Designing a minibinder against a bacterial calcium binding protein

The site on this bacterial calcium binding protein posed a problem of mixed chemistry. Aspartates and glutamates, which favor water or a positive partner, lay among aromatic and aliphatic side chains, which favor burial. A binder had to accommodate both across helices, a loop and a strand.

The target sequence was: MSPWAPAALEALIEEATVDAYGEDEQLTGFFTMIEESLAVPFTTTVLGVEVSVVGVDLAEDGRVVARCARGSVRQDIGILDLPLPEPAPEGWQWIEAYRYWAR

The starting design, a helical minibinder of 83 residues, was: QSASETERDIREMLRGMSREELKRKHAELKREMDELKRQMRYYERLLARQGGKDPEAIREYLRLKSIRIYDRRTVRVIRRRLQ

Folding the sequences together gives this model.
């Protein structure tokens, strides 16, 4: 459940997707907002394992992914599949807008 | 090259531009994006008539799309700097 009101999420979506032509440009819009705004690195726990999120990227299928690290191991995880820590990192509203758009 | 590396290159390309230069670049890119959209729509219609079977049209469409995506990413970086 998002703590953001639907109207606030819609405003973020509108900004992320301004001038977008088609879904690919909408996806890159969310990527751009998240890449610029999300404070990295931050730590979160996935299935009981702590991982560090060190950046974001786009997968070839257009999904926004978190670049995760644990020691020397690196793995991209879909950013919508990633639990956010408490408190959430700065910029997390753009992840929530992306989640709401993709629902 | 990854999307995050491209974003970094865009920010570096724009580094040092004055507010006036950024406004001019923004307007130029918006016009280019409009033209690219028109060209993409032309190829979309062409491919729809052919059932998507023209390799050259597909290649050109994808080229135009890639350019427009890059231009739009640049426009968005400019907008945030001007705000």
């Amino acid at each position: 459940m998002s703590p953001w009101a639907p109207a606030a999420l819609e405003a973020l979506i509108e900004e992320a997707t301004v001038d977008a032509y088609g879904e690919d440009e909408q996806l890159t819009g969310f990527f751009t907002m998240i890449e610029e705004s999300l404070a990295v690195p931050f730590t979160t726990t996935v299935l009981g394992v702590e991982v560090s999120v060190v950046g974001v990227d786009l997968a070839e299928d257009g999904r926004v992914v978190a670049r995760c690290a644990r020691g020397s191991v690196r793995q991209d995880i879909g950013i919508l599949d990633l639990p956010l820590p408490e408190p959430a990192p700065e910029g997390w509203q753009w992840i929530e807008a992306y989640r709401y758009w993709a629902r | 090259q990854s999307a995050s590396e491209t974003e970094r290159d865009i920010r570096e390309m724009l580094r040092g531009m004055s507010r006036e230069e950024l406004k001019r670049k923004h307007a130029e890119l918006k016009r280019e994006m409009d033209e690219l959209k028109r060209q993409m729509r032309y190829y979309e219609r062409l491919l729809a008539r052919q059932g998507g079977k023209d390799p050259e049209a597909i290649r050109e469409y994808l080229r135009l799309k890639s350019i427009r995506i890059y231009d739009r990413r640049t426009v968005r970086v400019i907008r945030r700097r001007l705000q």

All structures and effects on binding came from computer modelling, and none was measured. Each mutation was made on the running best, initially the starting design.

1. R68Y changed an arginine in the binder's third helix that packed against target E25, formed a salt bridge with it, and hydrogen-bonded to the backbone of target D19. The design was predicted to bind far worse and was dropped. It could not be placed reliably on the target, but losing a positive charge beside E25 was a plausible cause.

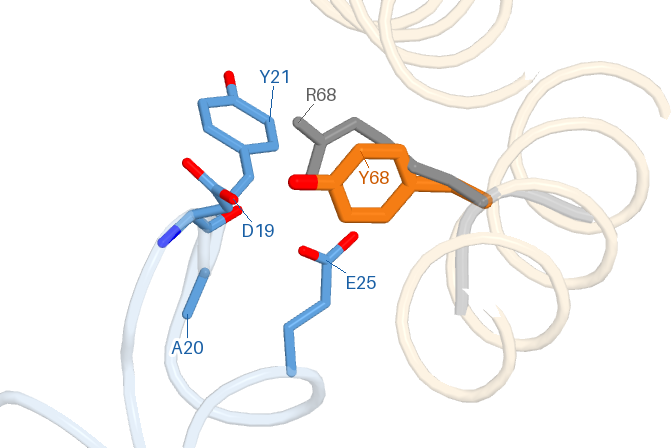
R68Y is laid onto the earlier pose, with the old side chain gray, the new one orange, and target D19, A20, Y21 and E25 blue. Each close-up shows one of several predicted models, with close polar atoms joined by dashes; the text goes by what most predictions agree on, which may be fewer bonds.

2. In the binder's second helix, E44F replaced a glutamate that lay against target Y21 and hydrogen-bonded to it. The modelled interaction got much weaker, so the glutamate stayed. No dependable pose emerged. Phenylalanine could not supply that hydrogen bond, and its ring may also have been too bulky.

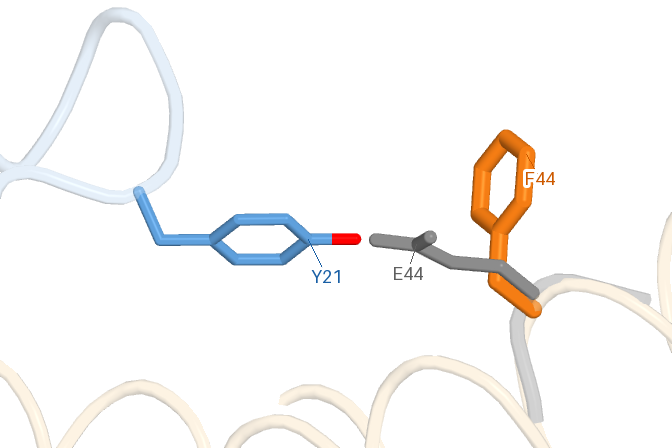
E44F is laid onto the earlier pose beside target Y21.

3. K37Y, also in the second helix, exchanged a lysine that rested on target Y21. This design underperformed in silico and was set aside. The tyrosine still touched Y21, but the binder shifted, and its S2 and A3 lost hydrogen bonds to target D57. Making room for the ring may have disturbed the other end of the interface.

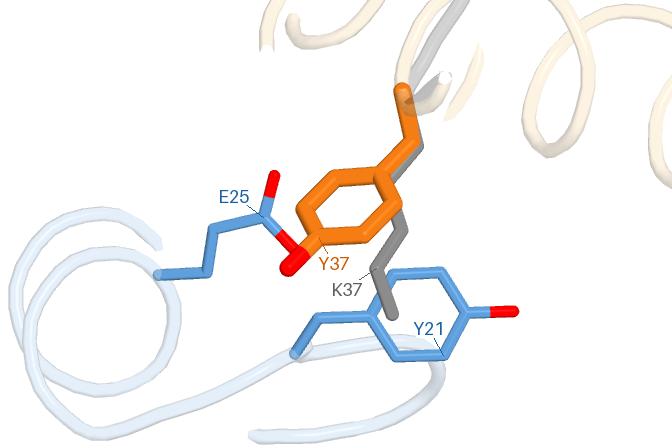
K37Y is shown near target Y21 and E25, with the old binder laid onto the new pose.

4. E7L altered a first-helix glutamate that contacted target F31 and E35 and hydrogen-bonded to target T32, with its charge close to that of E35. The design outperformed the start in silico and became the running best. Leucine kept the packing against F31 and E35, although the T32 bond disappeared, as did the bond from binder R68 to target D19. Relief of charge repulsion, with a greasier neighbor for F31, probably outweighed those losses.

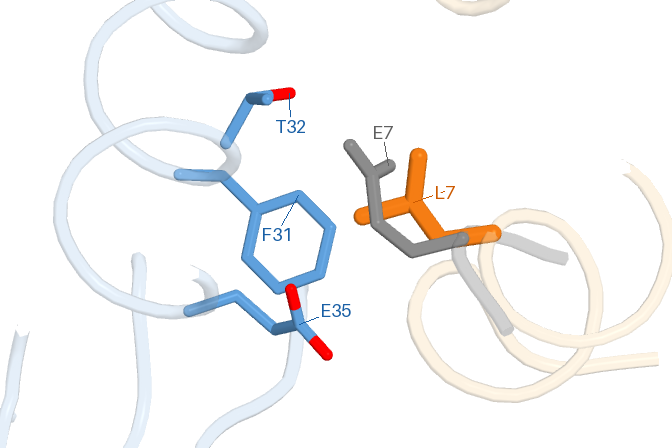
E7L is shown with target F31, T32 and E35.

5. With L7 carried forward, R41Q replaced a second-helix arginine that only grazed target Y21. Predicted binding was about the same, and the running best stood. Glutamine settled against Y21, suggesting that neither this closer contact nor the arginine's charge mattered much.

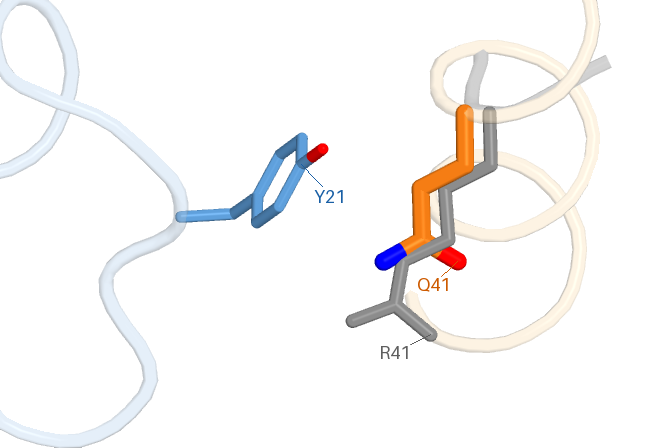
R41Q is shown beside target Y21.

6. A3V enlarged an alanine at the start of the first helix, which nestled against target F31 and L58 while its backbone hydrogen-bonded to target D57. The mutation was expected to hurt binding badly and was discarded. Valine still touched F31 and L58, but binder positions 2, 3 and 4 all lost hydrogen bonds to D57. The branched side chain probably pushed this segment out of register with the target strand.

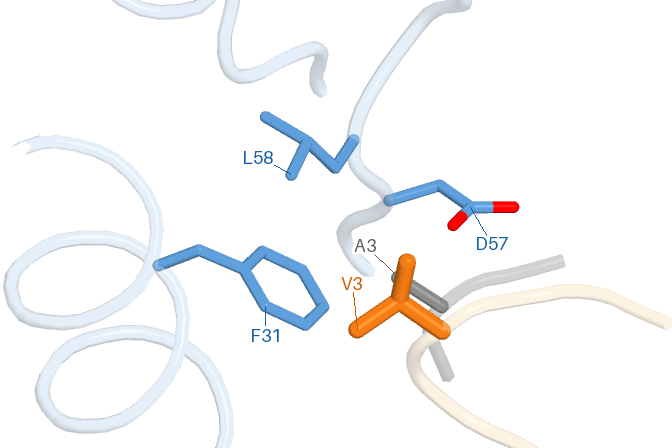
A3V is shown with target F31, D57 and L58.

7. In the binder's opening loop, S2R replaced a serine that hydrogen-bonded to target D57. The modelled interaction held roughly steady, so serine was retained. Arginine lay against D57 and formed salt bridges with both it and target D76. The cost of ordering a long, flexible side chain and stripping its water may have cancelled the gain.

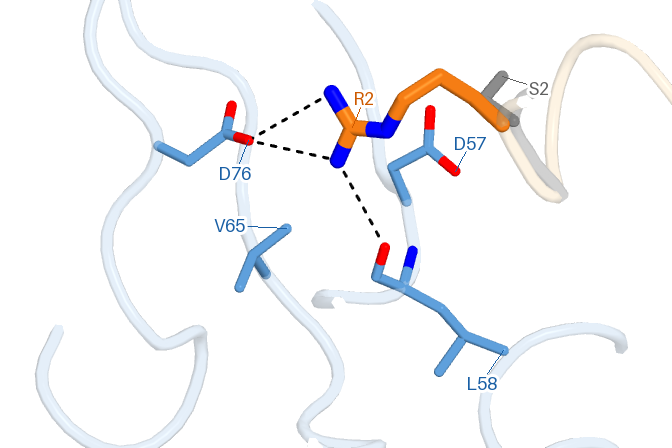
S2R is shown with target D57, L58, V65 and D76.

8. A3Y put an aromatic ring where the binder's alanine met target F31 and L58. The design underperformed the running best by a wide margin in silico and was dropped. Tyrosine kept those contacts and the backbone bond to target D57, and also reached target T28, but binder L7 lost contact with F31. As with valine, extra bulk seemed to come at the expense of neighboring interactions.

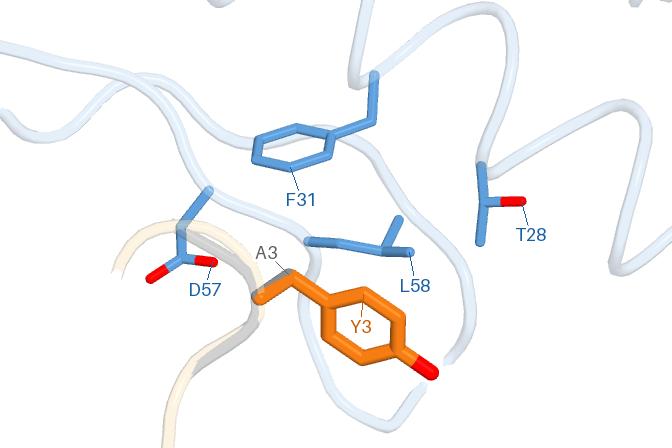
A3Y is shown with target T28, F31, D57 and L58.

9. R76L changed a third-helix arginine that hydrogen-bonded to the backbone of target E15 and leaned on target M33. It was expected neither to help nor to hurt, and was not kept. Leucine packed against target T32 instead, while binder R80 picked up M33 and binder R11 paired with target E36. These contacts may have made up for the ones lost.

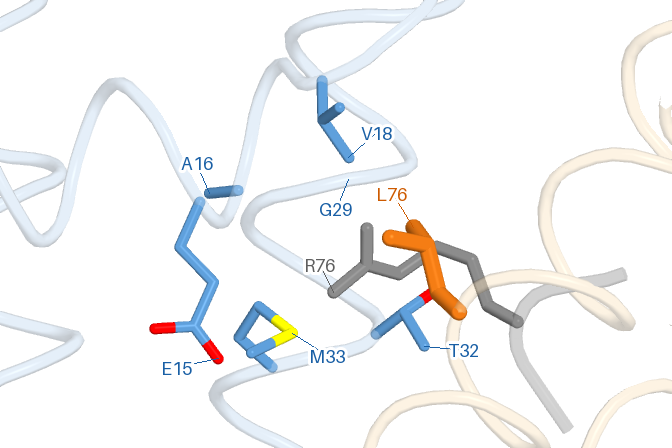
R76L is shown near target E15, T32 and M33.

10. R68N substituted a short, neutral side chain for the third-helix arginine that still lay against target E25 in a salt bridge. Predicted binding fell sharply, and arginine stayed. There was no trustworthy pose to inspect. Since both a large aromatic and a small polar replacement fared poorly, this position likely depended on arginine's charge and reach.

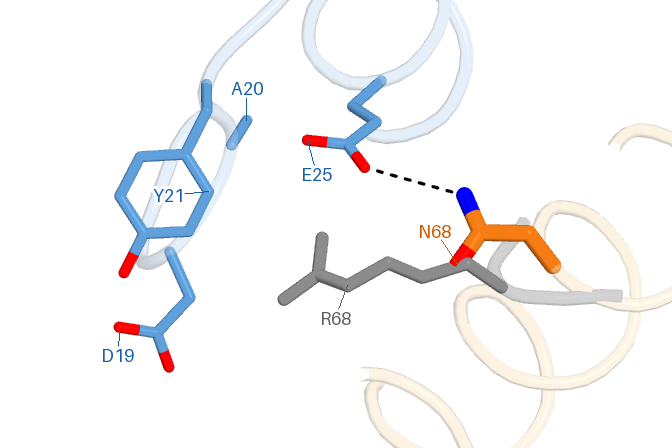
R68N is shown with target D19, A20, Y21 and E25.

11. In the first helix, R11Q exchanged an arginine that formed a salt bridge with target E35. The modelled interaction got weaker, leaving the running best unchanged. Glutamine only brushed target E36, and binder L7 came away from target F31. A new salt bridge between binder R79 and target D19 apparently could not compensate, suggesting that the pairing with E35 helped seat the first helix.

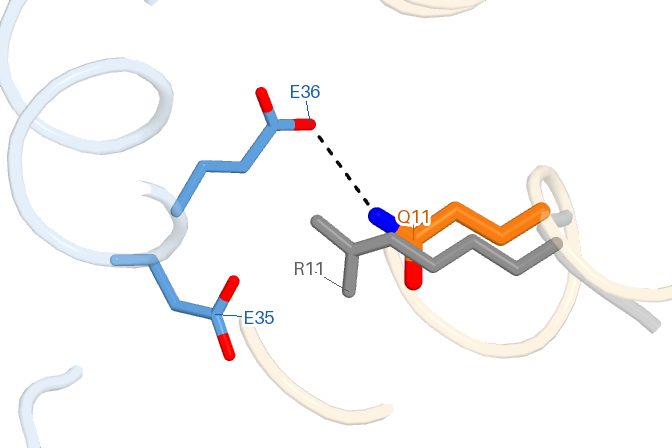
R11Q is shown beside target E35 and E36.

12. R76W placed tryptophan where the binder's arginine met target M33 and the backbone of target E15. In silico, the design ran about level with the running best and was not adopted. The ring rested on target T32 and M33, and binder R73 gained contact with target T28. This position seemed roomy enough to trade a hydrogen bond for packing at little cost.

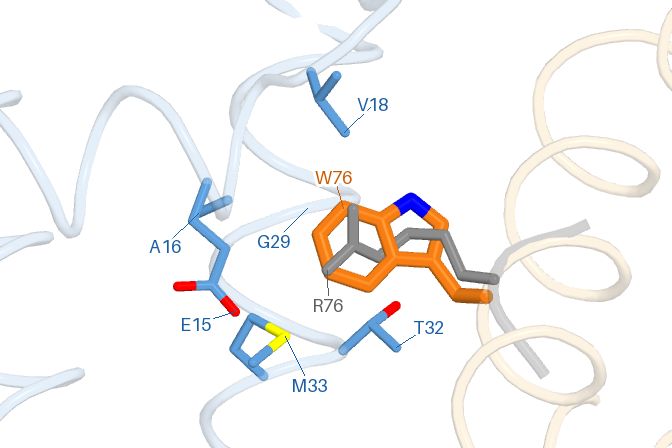
R76W is shown near target E15, T32 and M33.

13. A3M introduced a flexible, unbranched side chain in place of the alanine against target F31 and L58. This design was predicted to bind much worse, so alanine remained. Methionine kept the alanine's contacts and added target T28, but binder S2 and S4 lost hydrogen bonds to target D57, and binder L7 left F31. Three differently shaped replacements now pointed to size as the likely difficulty.

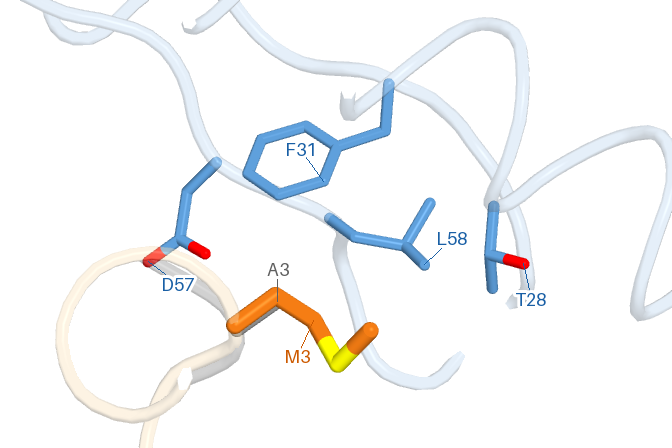
A3M is shown with target T28, F31, D57 and L58.

14. L7Y replaced the first-helix leucine that sat against target F31 and E35. The mutation was expected to hurt binding, and leucine was kept. Tyrosine contacted target T32, E35 and E36 and hydrogen-bonded to E36, but no longer touched F31. Taken with the original glutamate, this suggested that the position favored an uncharged side chain able to fit against F31.

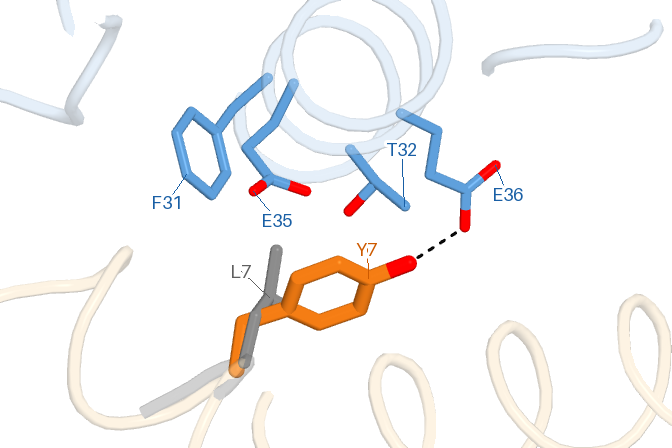
L7Y is shown with target F31, T32, E35 and E36.

15. R72L changed a third-helix arginine that hydrogen-bonded to the backbones of target A16, V18 and E25 and packed against target A20 and E25. The modelled interaction got stronger, making this the running best. Leucine lay against target D19, E25 and T28. Binder L7 and R73 also gained contacts with target T32 and T28, respectively, and binder R76 bonded to the backbone of target A16. Arginine's hydrogen bonds may not have repaid the cost of burying its charge, and the smaller leucine perhaps let the helices settle closer.

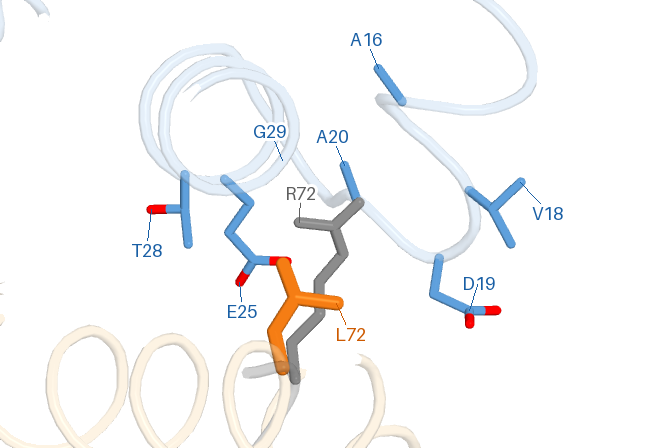
R72L is shown with target A16, V18, D19, A20, E25 and T28.

16. With L72 in place, R76M replaced an arginine that now bonded to the backbones of target E15 and A16 and touched target A16, G29 and T32. Predicted binding hardly moved, and the running best stood. Methionine packed against target G29, T32 and M33. As with leucine and tryptophan here, nonpolar contact appeared to substitute for the hydrogen bonds without improving on them.

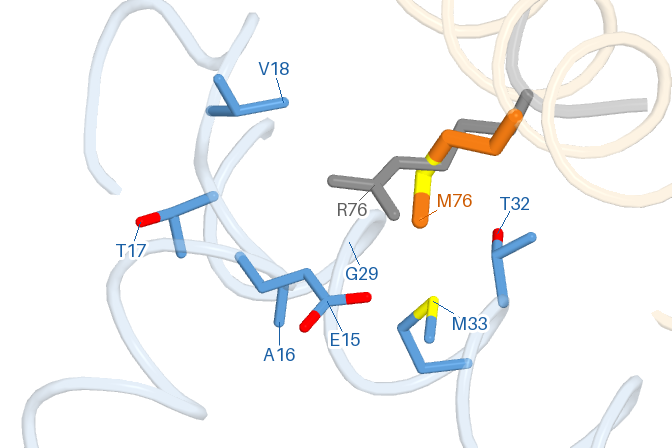
R76M is shown near target E15, A16, G29, T32 and M33.

The best design overall was E7L/R72L, which had a confidently modelled interface and was predicted to bind far better than the start.

Its sequence was: QSASETLRDIREMLRGMSREELKRKHAELKREMDELKRQMRYYERLLARQGGKDPEAIREYLRLKSIRIYDLRTVRVIRRRLQ

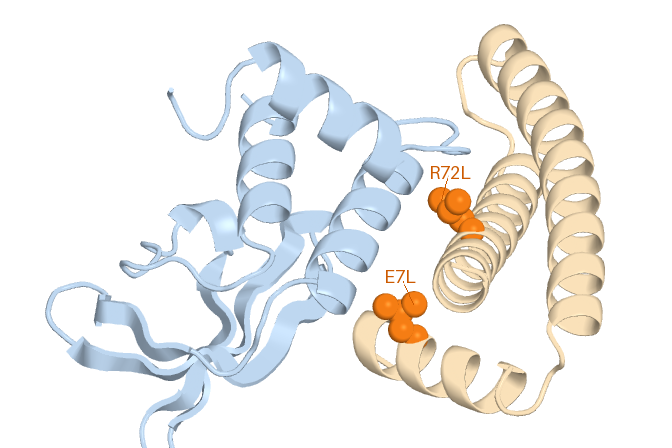
The whole final complex is shown with the target pale blue, the binder pale orange and the E7L/R72L side chains as orange spheres.

For this target, the predictions favored a binder that combined close packing with selected charge pairs. At binder position 3 they favored a small alanine against target F31 and L58, with the surrounding segment hydrogen-bonded to target D57. Leucine suited position 7, beside target F31 and E35, and position 72, against target D19, E25 and T28. The polar contacts worth keeping were binder R11 with target E35, binder R68 with target E25, and binder E44 with target Y21, where binder K37 was also preferred to tyrosine. Binder positions 2, 41 and 76 tolerated the replacements tried without predicted gain.

The predictions argued against added bulk at position 3, a negative charge at 7, neutral replacements at 11 and 68, and the aromatic residues tried at 7, 37 and 44. Although the site was acidic, they favored positive charge only at particular positions, and extra hydrogen bonds or salt bridges did not by themselves improve a design.